Target, a stage 0 sporulation protein A homolog from Ammonifex: MSYVLVIDDEPLVRLVVREALSASGWRVAEAAGGEEAWELISQERPDLVLLDLRCSGGEELLARLRGKVPVVVMTGDEEAAQGLGVEVLLKPFDLDKLRKLVRSKLSGI

Starting binder, a nanobody: QVQLVESGGGLVQAGGSLRLSCAASGFDVSMVISAWYRQAPGKEREWVAAITPRRGETKYADSVKGRFTISRDNAKNTVYLQMNSLKPEDTAVYYCYVYDNRQYWGQGTQVTVSA

Structure prediction before any mutation:
Amino acid sequence: MSYVLVIDDEPLVRLVVREALSASGWRVAEAAGGEEAWELISQERPDLVLLDLRCSGGEELLARLRGKVPVVVMTGDEEAAQGLGVEVLLKPFDLDKLRKLVRSKLSGI
Amino acid sequence: QVQLVESGGGLVQAGGSLRLSCAASGFDVSMVISAWYRQAPGKEREWVAAITPRRGETKYADSVKGRFTISRDNAKNTVYLQMNSLKPEDTAVYYCYVYDNRQYWGQGTQVTVSA
Repeated sequence: MSYVLVIDDEPLVRLVVREALSASGWRVAEAAGGEEAWELISQERPDLVLLDLRCSGGEELLARLRGKVPVVVMTGDEEAAQGLGVEVLLKPFDLDKLRKLVRSKLSGI
Repeated sequence: QVQLVESGGGLVQAGGSLRLSCAASGFDVSMVISAWYRQAPGKEREWVAAITPRRGETKYADSVKGRFTISRDNAKNTVYLQMNSLKPEDTAVYYCYVYDNRQYWGQGTQVTVSA
């Protein structure tokens, strides 16, 4: 059973992502920032993290997760995402694109 | 094509009530996330309330919780925002919003709450 953690300080973004992904049978948890997210990750490691870097502690969290948990960065700022070395989902995004990306990441390897 | 038409805005005294409507076409409101946002002069647009597809789970911003209610009428393909106990701080342009694969916005309706 795949577990996705969405991290974004915008409540509607978290709700949209949760509703879009839950229809595919994946479990989805939410956090508003990096501290809350780290607590959730420490309790149960997700199979994928969707992270908005602009949330509190987002960049620090990305650094801690790199190489350990797959991360997709959600951002409206394409320039800020350049050179991060992780996959980026540019806001606003189509929900079909979101589902396809998540399915691809969870199918893994 | 998706269209969202808001109505029901106006001038109301503090403590009063107003009901906003968002008539939708081009999609089924019961199958998408619907929401209301608002934007006060000189401020960024902020989320107010949302209702989920199918089950209709509702969520609210802390500033309106207990005073505002989002609902929908599937037969009329319409989303509502019931606003009670209005305060001058609720003065804003209110926008209907849906996320049906892509996000869509209404043109907005003005709500003015006088002291």

The site on the target comprised the hydrophobic helical residues P11, L12, L15 and V16, their charged neighbours R18 and E19, and a loop-to-helix stretch from P92 to D96. Residues are numbered sequentially along each chain, not by an antibody scheme. All structures and binding effects here were computed, and only experiments could confirm them. Each mutant was built on and compared with the parent sequence, meaning the best design up to that point.

## Mutant 1: T52S

The binder's T52, in CDR2, lay against the target's L15 and E19. The sequence containing T52S was predicted to bind far more loosely. No reliable binding orientation emerged. Serine keeps threonine's hydroxyl but lacks its methyl group, which suggested that nonpolar packing mattered here.

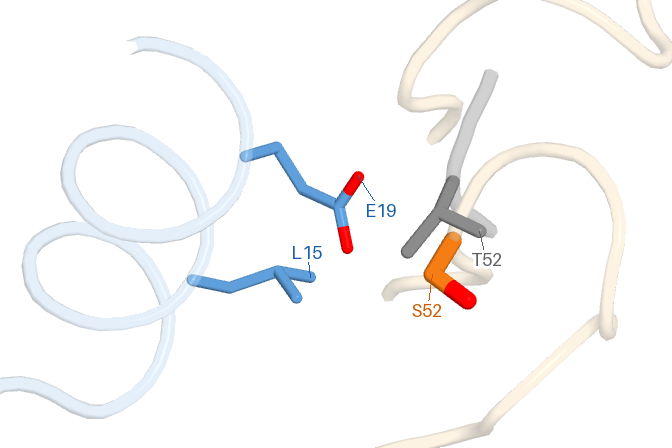
T52S beside target L15 and E19, with the old side chain gray, the new one orange and target residues blue. Only one of the repeated predictions is pictured each time, with dashes for its possible hydrogen bonds; the text goes by what most predictions agree on, which may be fewer bonds.

## Mutant 2: D100A

D100, in CDR3, had no stable contact with the target. Versus the parent sequence, the D100A variant was probably the stronger binder, and it was carried forward. A100 only grazed target L95, so the gain may have come from removing a negative charge from a loop facing the target's D94 and D96.

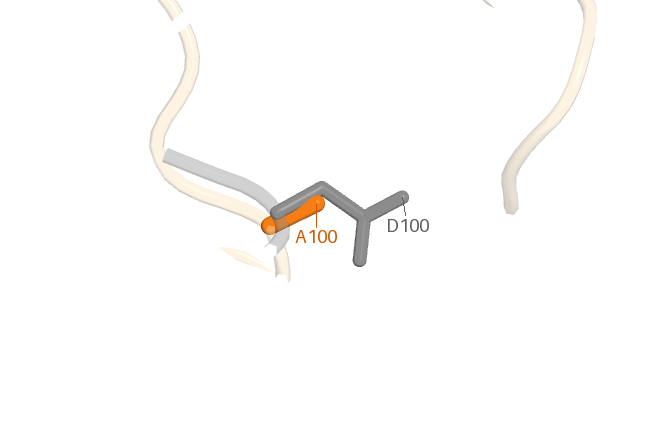
D100A, with no target residue near enough to draw.

## Mutant 3: T52V/R55G

In CDR2, T52 rested on target L15 and E19, while R55 had no consistent partner. This variant's affinity was estimated to be close to that of the parent sequence, which was kept. V52 preserved threonine's contacts, probably through its similar branched shape. G55 stayed clear of the target, and binder P53 lost its contact with E19.

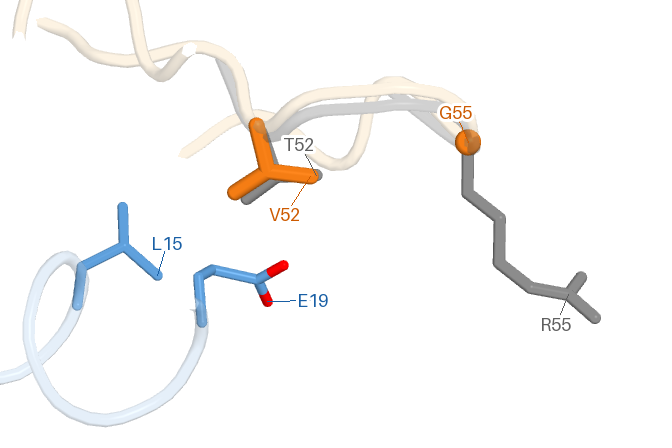
T52V/R55G with target L15 and E19.

## Mutant 4: S34L

S34, in CDR1, made no lasting target contact. The predicted change for S34L was a decrease in binding, and it was dropped. L34 made none either, so contacts did not explain the result. The larger side chain may have disturbed the nanobody's own packing.

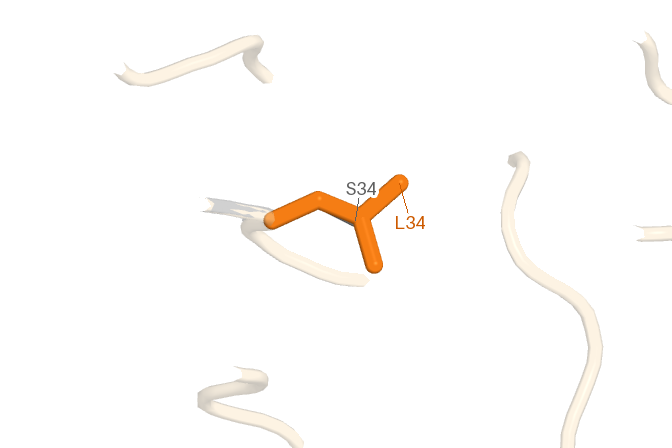
S34L, with no target residue within drawing range.

## Mutant 5: T52V

This mutant replaced only T52, the binder residue against target L15 and E19. The sequence containing T52V was predicted to bind about as tightly as the parent sequence, which stayed in place. Valine held both contacts, and binder R55 gained a salt bridge to E19. Together with the serine result, this implied that the branched shape counted for more than the hydroxyl.

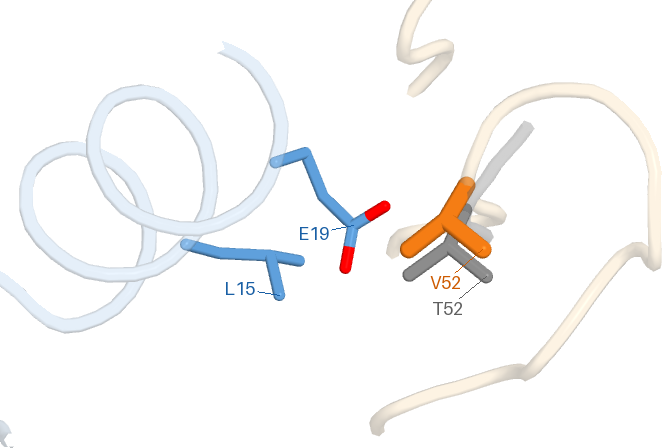
T52V with target L15 and E19.

## Mutant 6: T52R/E57Y

T52 contacted target L15 and E19, and E57, also in CDR2, brushed target R18. Versus the parent sequence, this variant was probably the weaker binder and was set aside. R52 kept L15 but lost E19 despite their opposite charges, and Y57 found no stable partner. A long arginine may have fitted poorly, though the two replacements could not be separated.

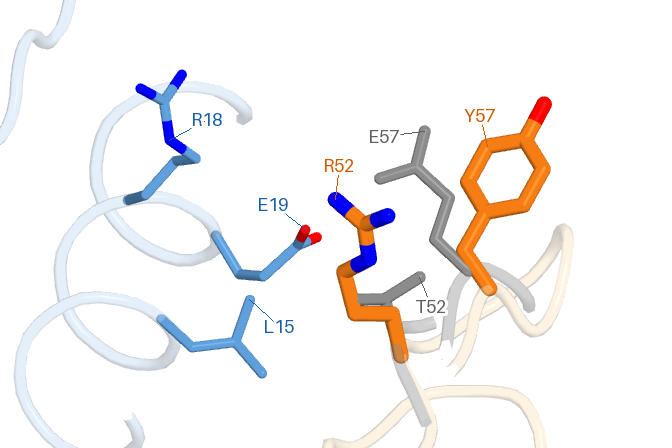
T52R/E57Y with target L15, R18 and E19.

## Mutant 7: A50R/A100L/N101S/R102F

The binder's A50, in CDR2, lightly touched target L12 and L15, while A100 and R102, in CDR3, grazed L95 and D94 respectively. N101 lay against D94 and D96 and hydrogen-bonded to the backbone of L95 and D96. The variant's affinity was estimated to be far below that of the parent sequence, and its placement on the target was uncertain. A charge beside the leucines or the loss of asparagine's hydrogen bonds could each have contributed.

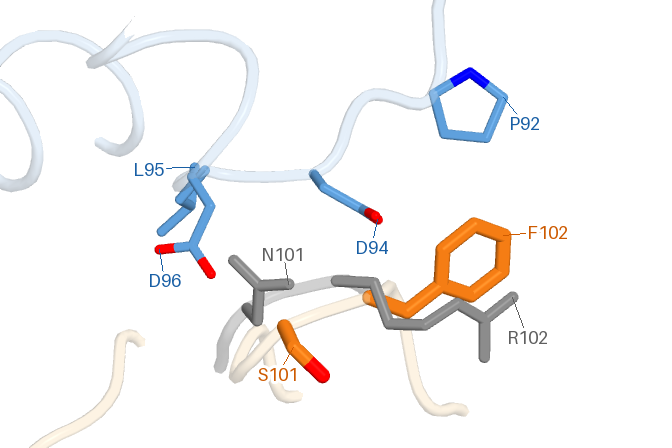
N101S and R102F, overlaid on the earlier design's pose, with target P92, D94, L95 and D96.

## Mutant 8: N101R

Here N101, the binder's link to target D94, L95 and D96, was replaced alone. The computed effect was a large decrease in binding, and the mutant was discarded. R101 formed a salt bridge with D94 and kept the backbone-to-backbone hydrogen bond to L95, but lost the other hydrogen bonds and the D96 contact. A new charge pair apparently could not substitute for a short amide fitted to the target's backbone.

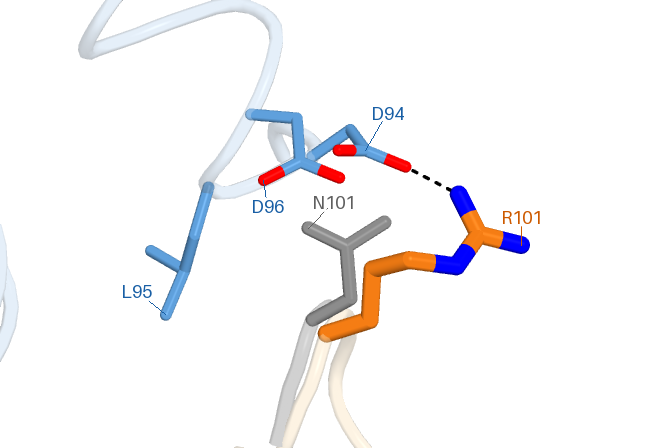
N101R with target D94, L95 and D96.

## Mutant 9: I33V/T52V

I33, in CDR1, covered target L15, V16 and E19, and T52 met L15 and E19. The sequence containing I33V/T52V was predicted to bind more tightly and became the parent sequence. V33 kept V16 and E19, V52 kept both its contacts, and binder R55 again paired with E19. Since T52V alone had been neutral, the gain pointed to I33V, by itself or in combination. The smaller side chain may have let the surfaces settle together better.

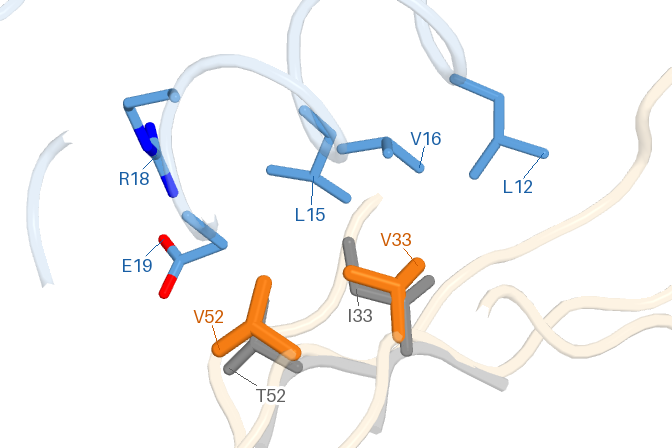
I33V/T52V with target L12, L15, V16, R18 and E19.

## Mutant 10: V33R/A50W/Y97F/Y99I

Binder V33 touched target V16 and E19, and A50 skimmed L12 and L15. In CDR3, Y97 rested on L12, while Y99 lay against V16 and L95 and hydrogen-bonded to the F93 backbone. Versus the parent sequence, this variant was probably a much weaker binder, and it could not be placed with confidence. Added charge, added bulk and the removal of Y99's hydroxyl were all plausible causes.

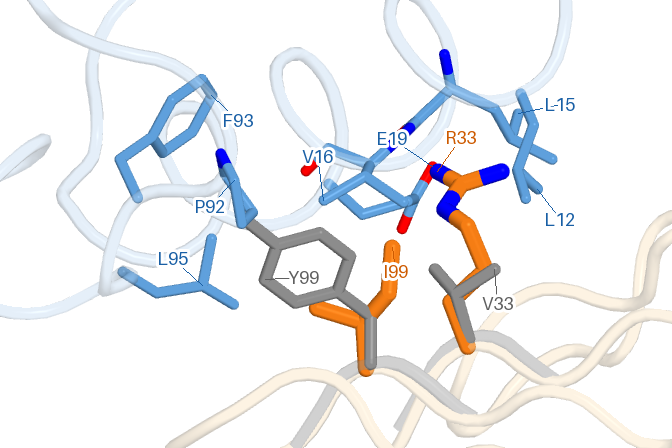
V33R and Y99I, overlaid on the earlier design's pose, with target L12, L15, V16, E19, P92, F93 and L95.

## Mutant 11: V33Y/Y99R

Both binder residues contacted target V16, with V33 also reaching E19, and Y99 reaching L95 and the F93 backbone. This variant's affinity was estimated to be much lower than that of the parent sequence. No dependable complex was obtained. Tyrosine may have crowded position 33, or arginine may have brought charge into a hydrophobic patch.

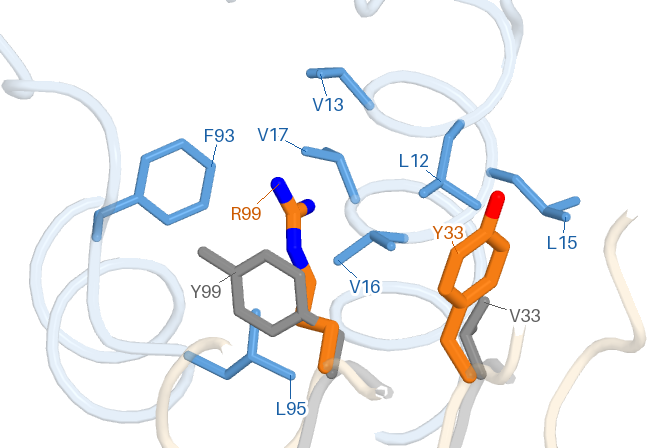
V33Y/Y99R, overlaid on the earlier design's pose, with target L12, V13, L15, V16, V17, F93 and L95.

## Mutant 12: D28T/M31P/P53S/Y97W

D28 and M31, in CDR1, had no regular target contact. P53, in CDR2, touched target E19, and Y97 touched L12. Predicted binding increased, and all four replacements were carried forward.

W97 spanned L12 and V16, whereas T28, P31 and S53 had no stable contacts. Elsewhere in the binder, V32 gained E19 and L95, V33 traded E19 for L15, and A35 eased off L12. Both the larger ring and a reshaped CDR1 could have helped, but no replacement could be credited individually.

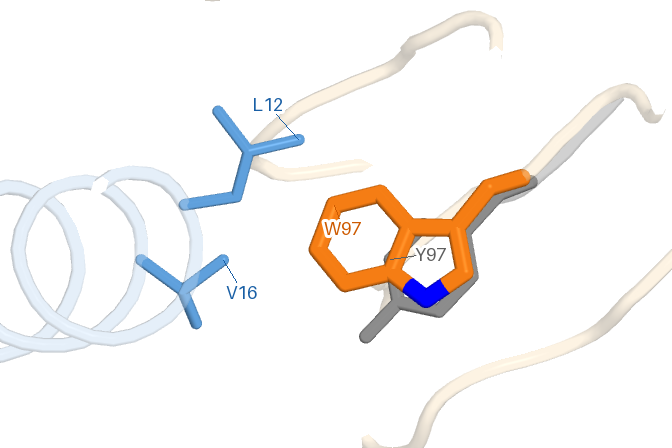
Y97W with target L12 and V16.

## Mutant 13: T28P/V52I/W97Y/A100R

Binder T28 was clear of the target, V52 lay on L15 and E19, W97 covered L12 and V16, and A100 grazed L95. The sequence containing these replacements was predicted to bind far more loosely and was rejected. Y97 lost V16, and target L12 exchanged binder A50 for A35, while P28, I52 and R100 matched their predecessors' contacts. These modest shifts did not account for so large a drop.

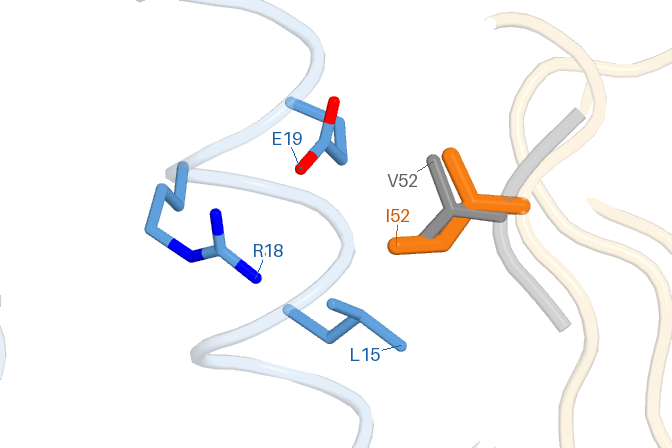
V52I with target L15, R18 and E19.

## Mutant 14: V32L/A50R/Y99T/N101T

Binder V32 touched target E19 and L95, and A50 sat against L12. Y99 and N101 supplied packing and hydrogen bonds along F93 to D96. Versus the parent sequence, this variant was probably much weaker, with no well-defined binding mode. Threonines were unlikely to reproduce the reach of Y99 and N101, and arginine may have been too large at position 50.

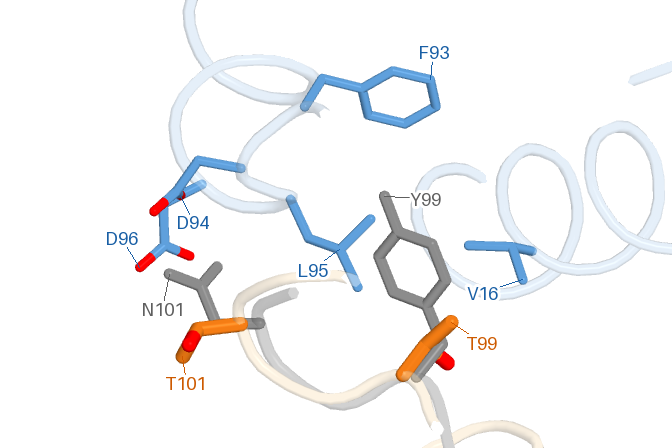
Y99T and N101T with target V16, F93, D94, L95 and D96.

## Mutant 15: W97F

The binder's W97 bridged target L12 and V16. The W97F variant's affinity was estimated to be similar to that of the parent sequence, which was retained. F97 kept only L12, and binder A50 lost its packing against that leucine. An aromatic ring on L12 seemed sufficient, which cautioned against attributing mutant 12's gain to tryptophan's extra reach.

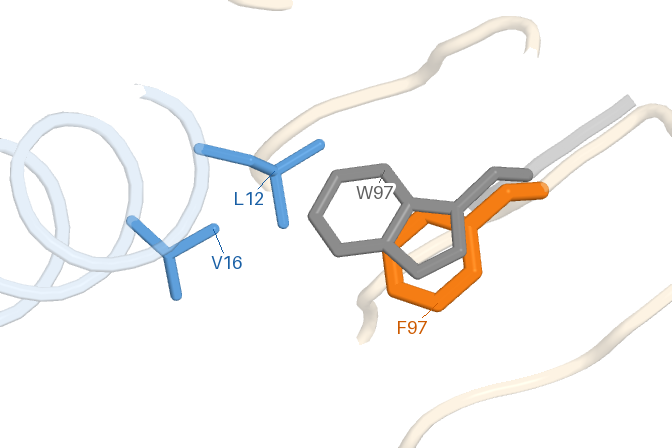
W97F with target L12 and V16.

## Mutant 16: A35V/R54T/Y99L/R102W

A35, in CDR1, brushed target L12. Binder R54 and R102 formed salt bridges with E19 and D94 respectively, and Y99 engaged V16, L95 and the F93 backbone. The modelled result was a large decrease in binding, so the parent sequence stood.

V35 packed against L12, but both salt bridges vanished and L99 kept only L95. Binder V33, W47 and A50 also lost contacts with L15, P11 and L12 respectively. These combined losses probably outweighed the added packing.

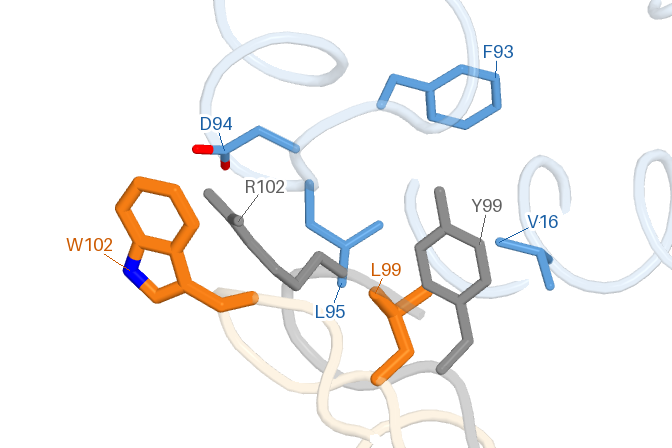
Y99L and R102W with target V16, F93, D94 and L95.

## Mutant 17: V33P

Binder V33 rested on target L15 and V16. The sequence containing V33P was predicted to bind much more loosely and was not kept. P33 retained both contacts, but binder V32 lost E19 and L95, and V52 lost E19. Proline restricts the backbone and lacks an amide hydrogen, so it may have displaced its neighbours.

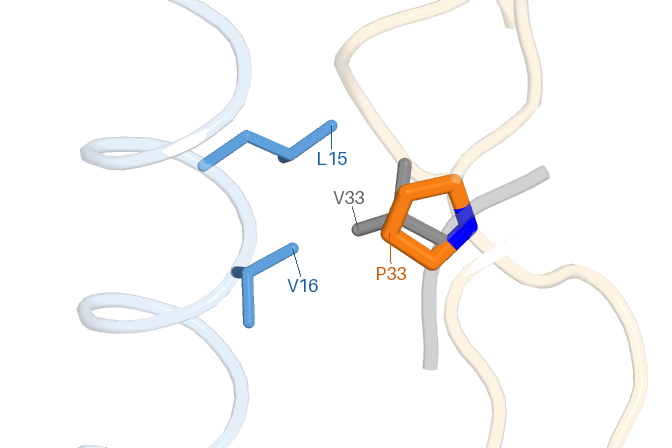
V33P with target L15 and V16.

## The resulting design

The best design overall was mutant 12, which differed from the start by D28T/M31P/I33V/T52V/P53S/Y97W/D100A. It was predicted to bind far better than the starting nanobody, with a confidently modelled interface.

Final sequence: QVQLVESGGGLVQAGGSLRLSCAASGFTVSPVVSAWYRQAPGKEREWVAAIVSRRGETKYADSVKGRFTISRDNAKNTVYLQMNSLKPEDTAVYYCWVYANRQYWGQGTQVTVSA

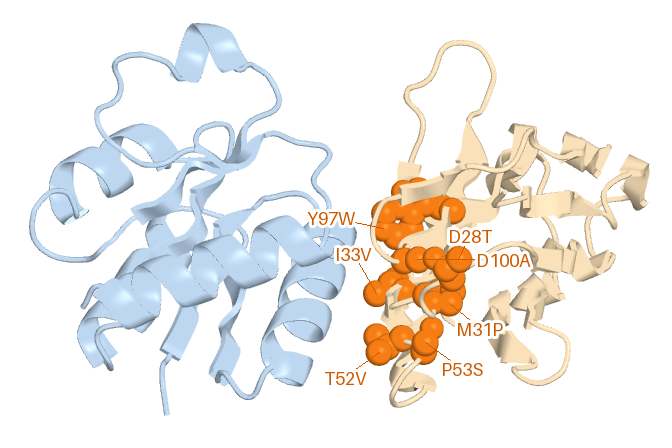
The final complex, with the target pale blue, the binder pale orange and side chains that differ from the start as orange spheres.

## What the predictions favored

The predictions favored close hydrophobic cover of the target's helix. Binder Y37, W47, A50 and an aromatic residue at 97, either tryptophan or phenylalanine, surrounded L12. Compact branched side chains suited L15 and its neighbours, with valine at 33 and valine or threonine at 52.

Along the target's F93 to D96, the favored residues were Y99 and N101, which both hydrogen-bonded to the backbone, with alanine preferred to aspartate between them. Every mutant that altered Y99 or N101 was predicted to bind far worse, although only N101R was tested alone. Salt bridges completed the modelled interface, joining binder R54 and R55 to E19, E57 to R18, and R102 to D94, though R55 appeared dispensable when tested.

The clearest replacements to avoid were serine at 52, proline at 33, leucine at 34 and arginine at 101. Large or charged residues at 33 and 50 also looked unfavorable, but were tried only alongside other replacements.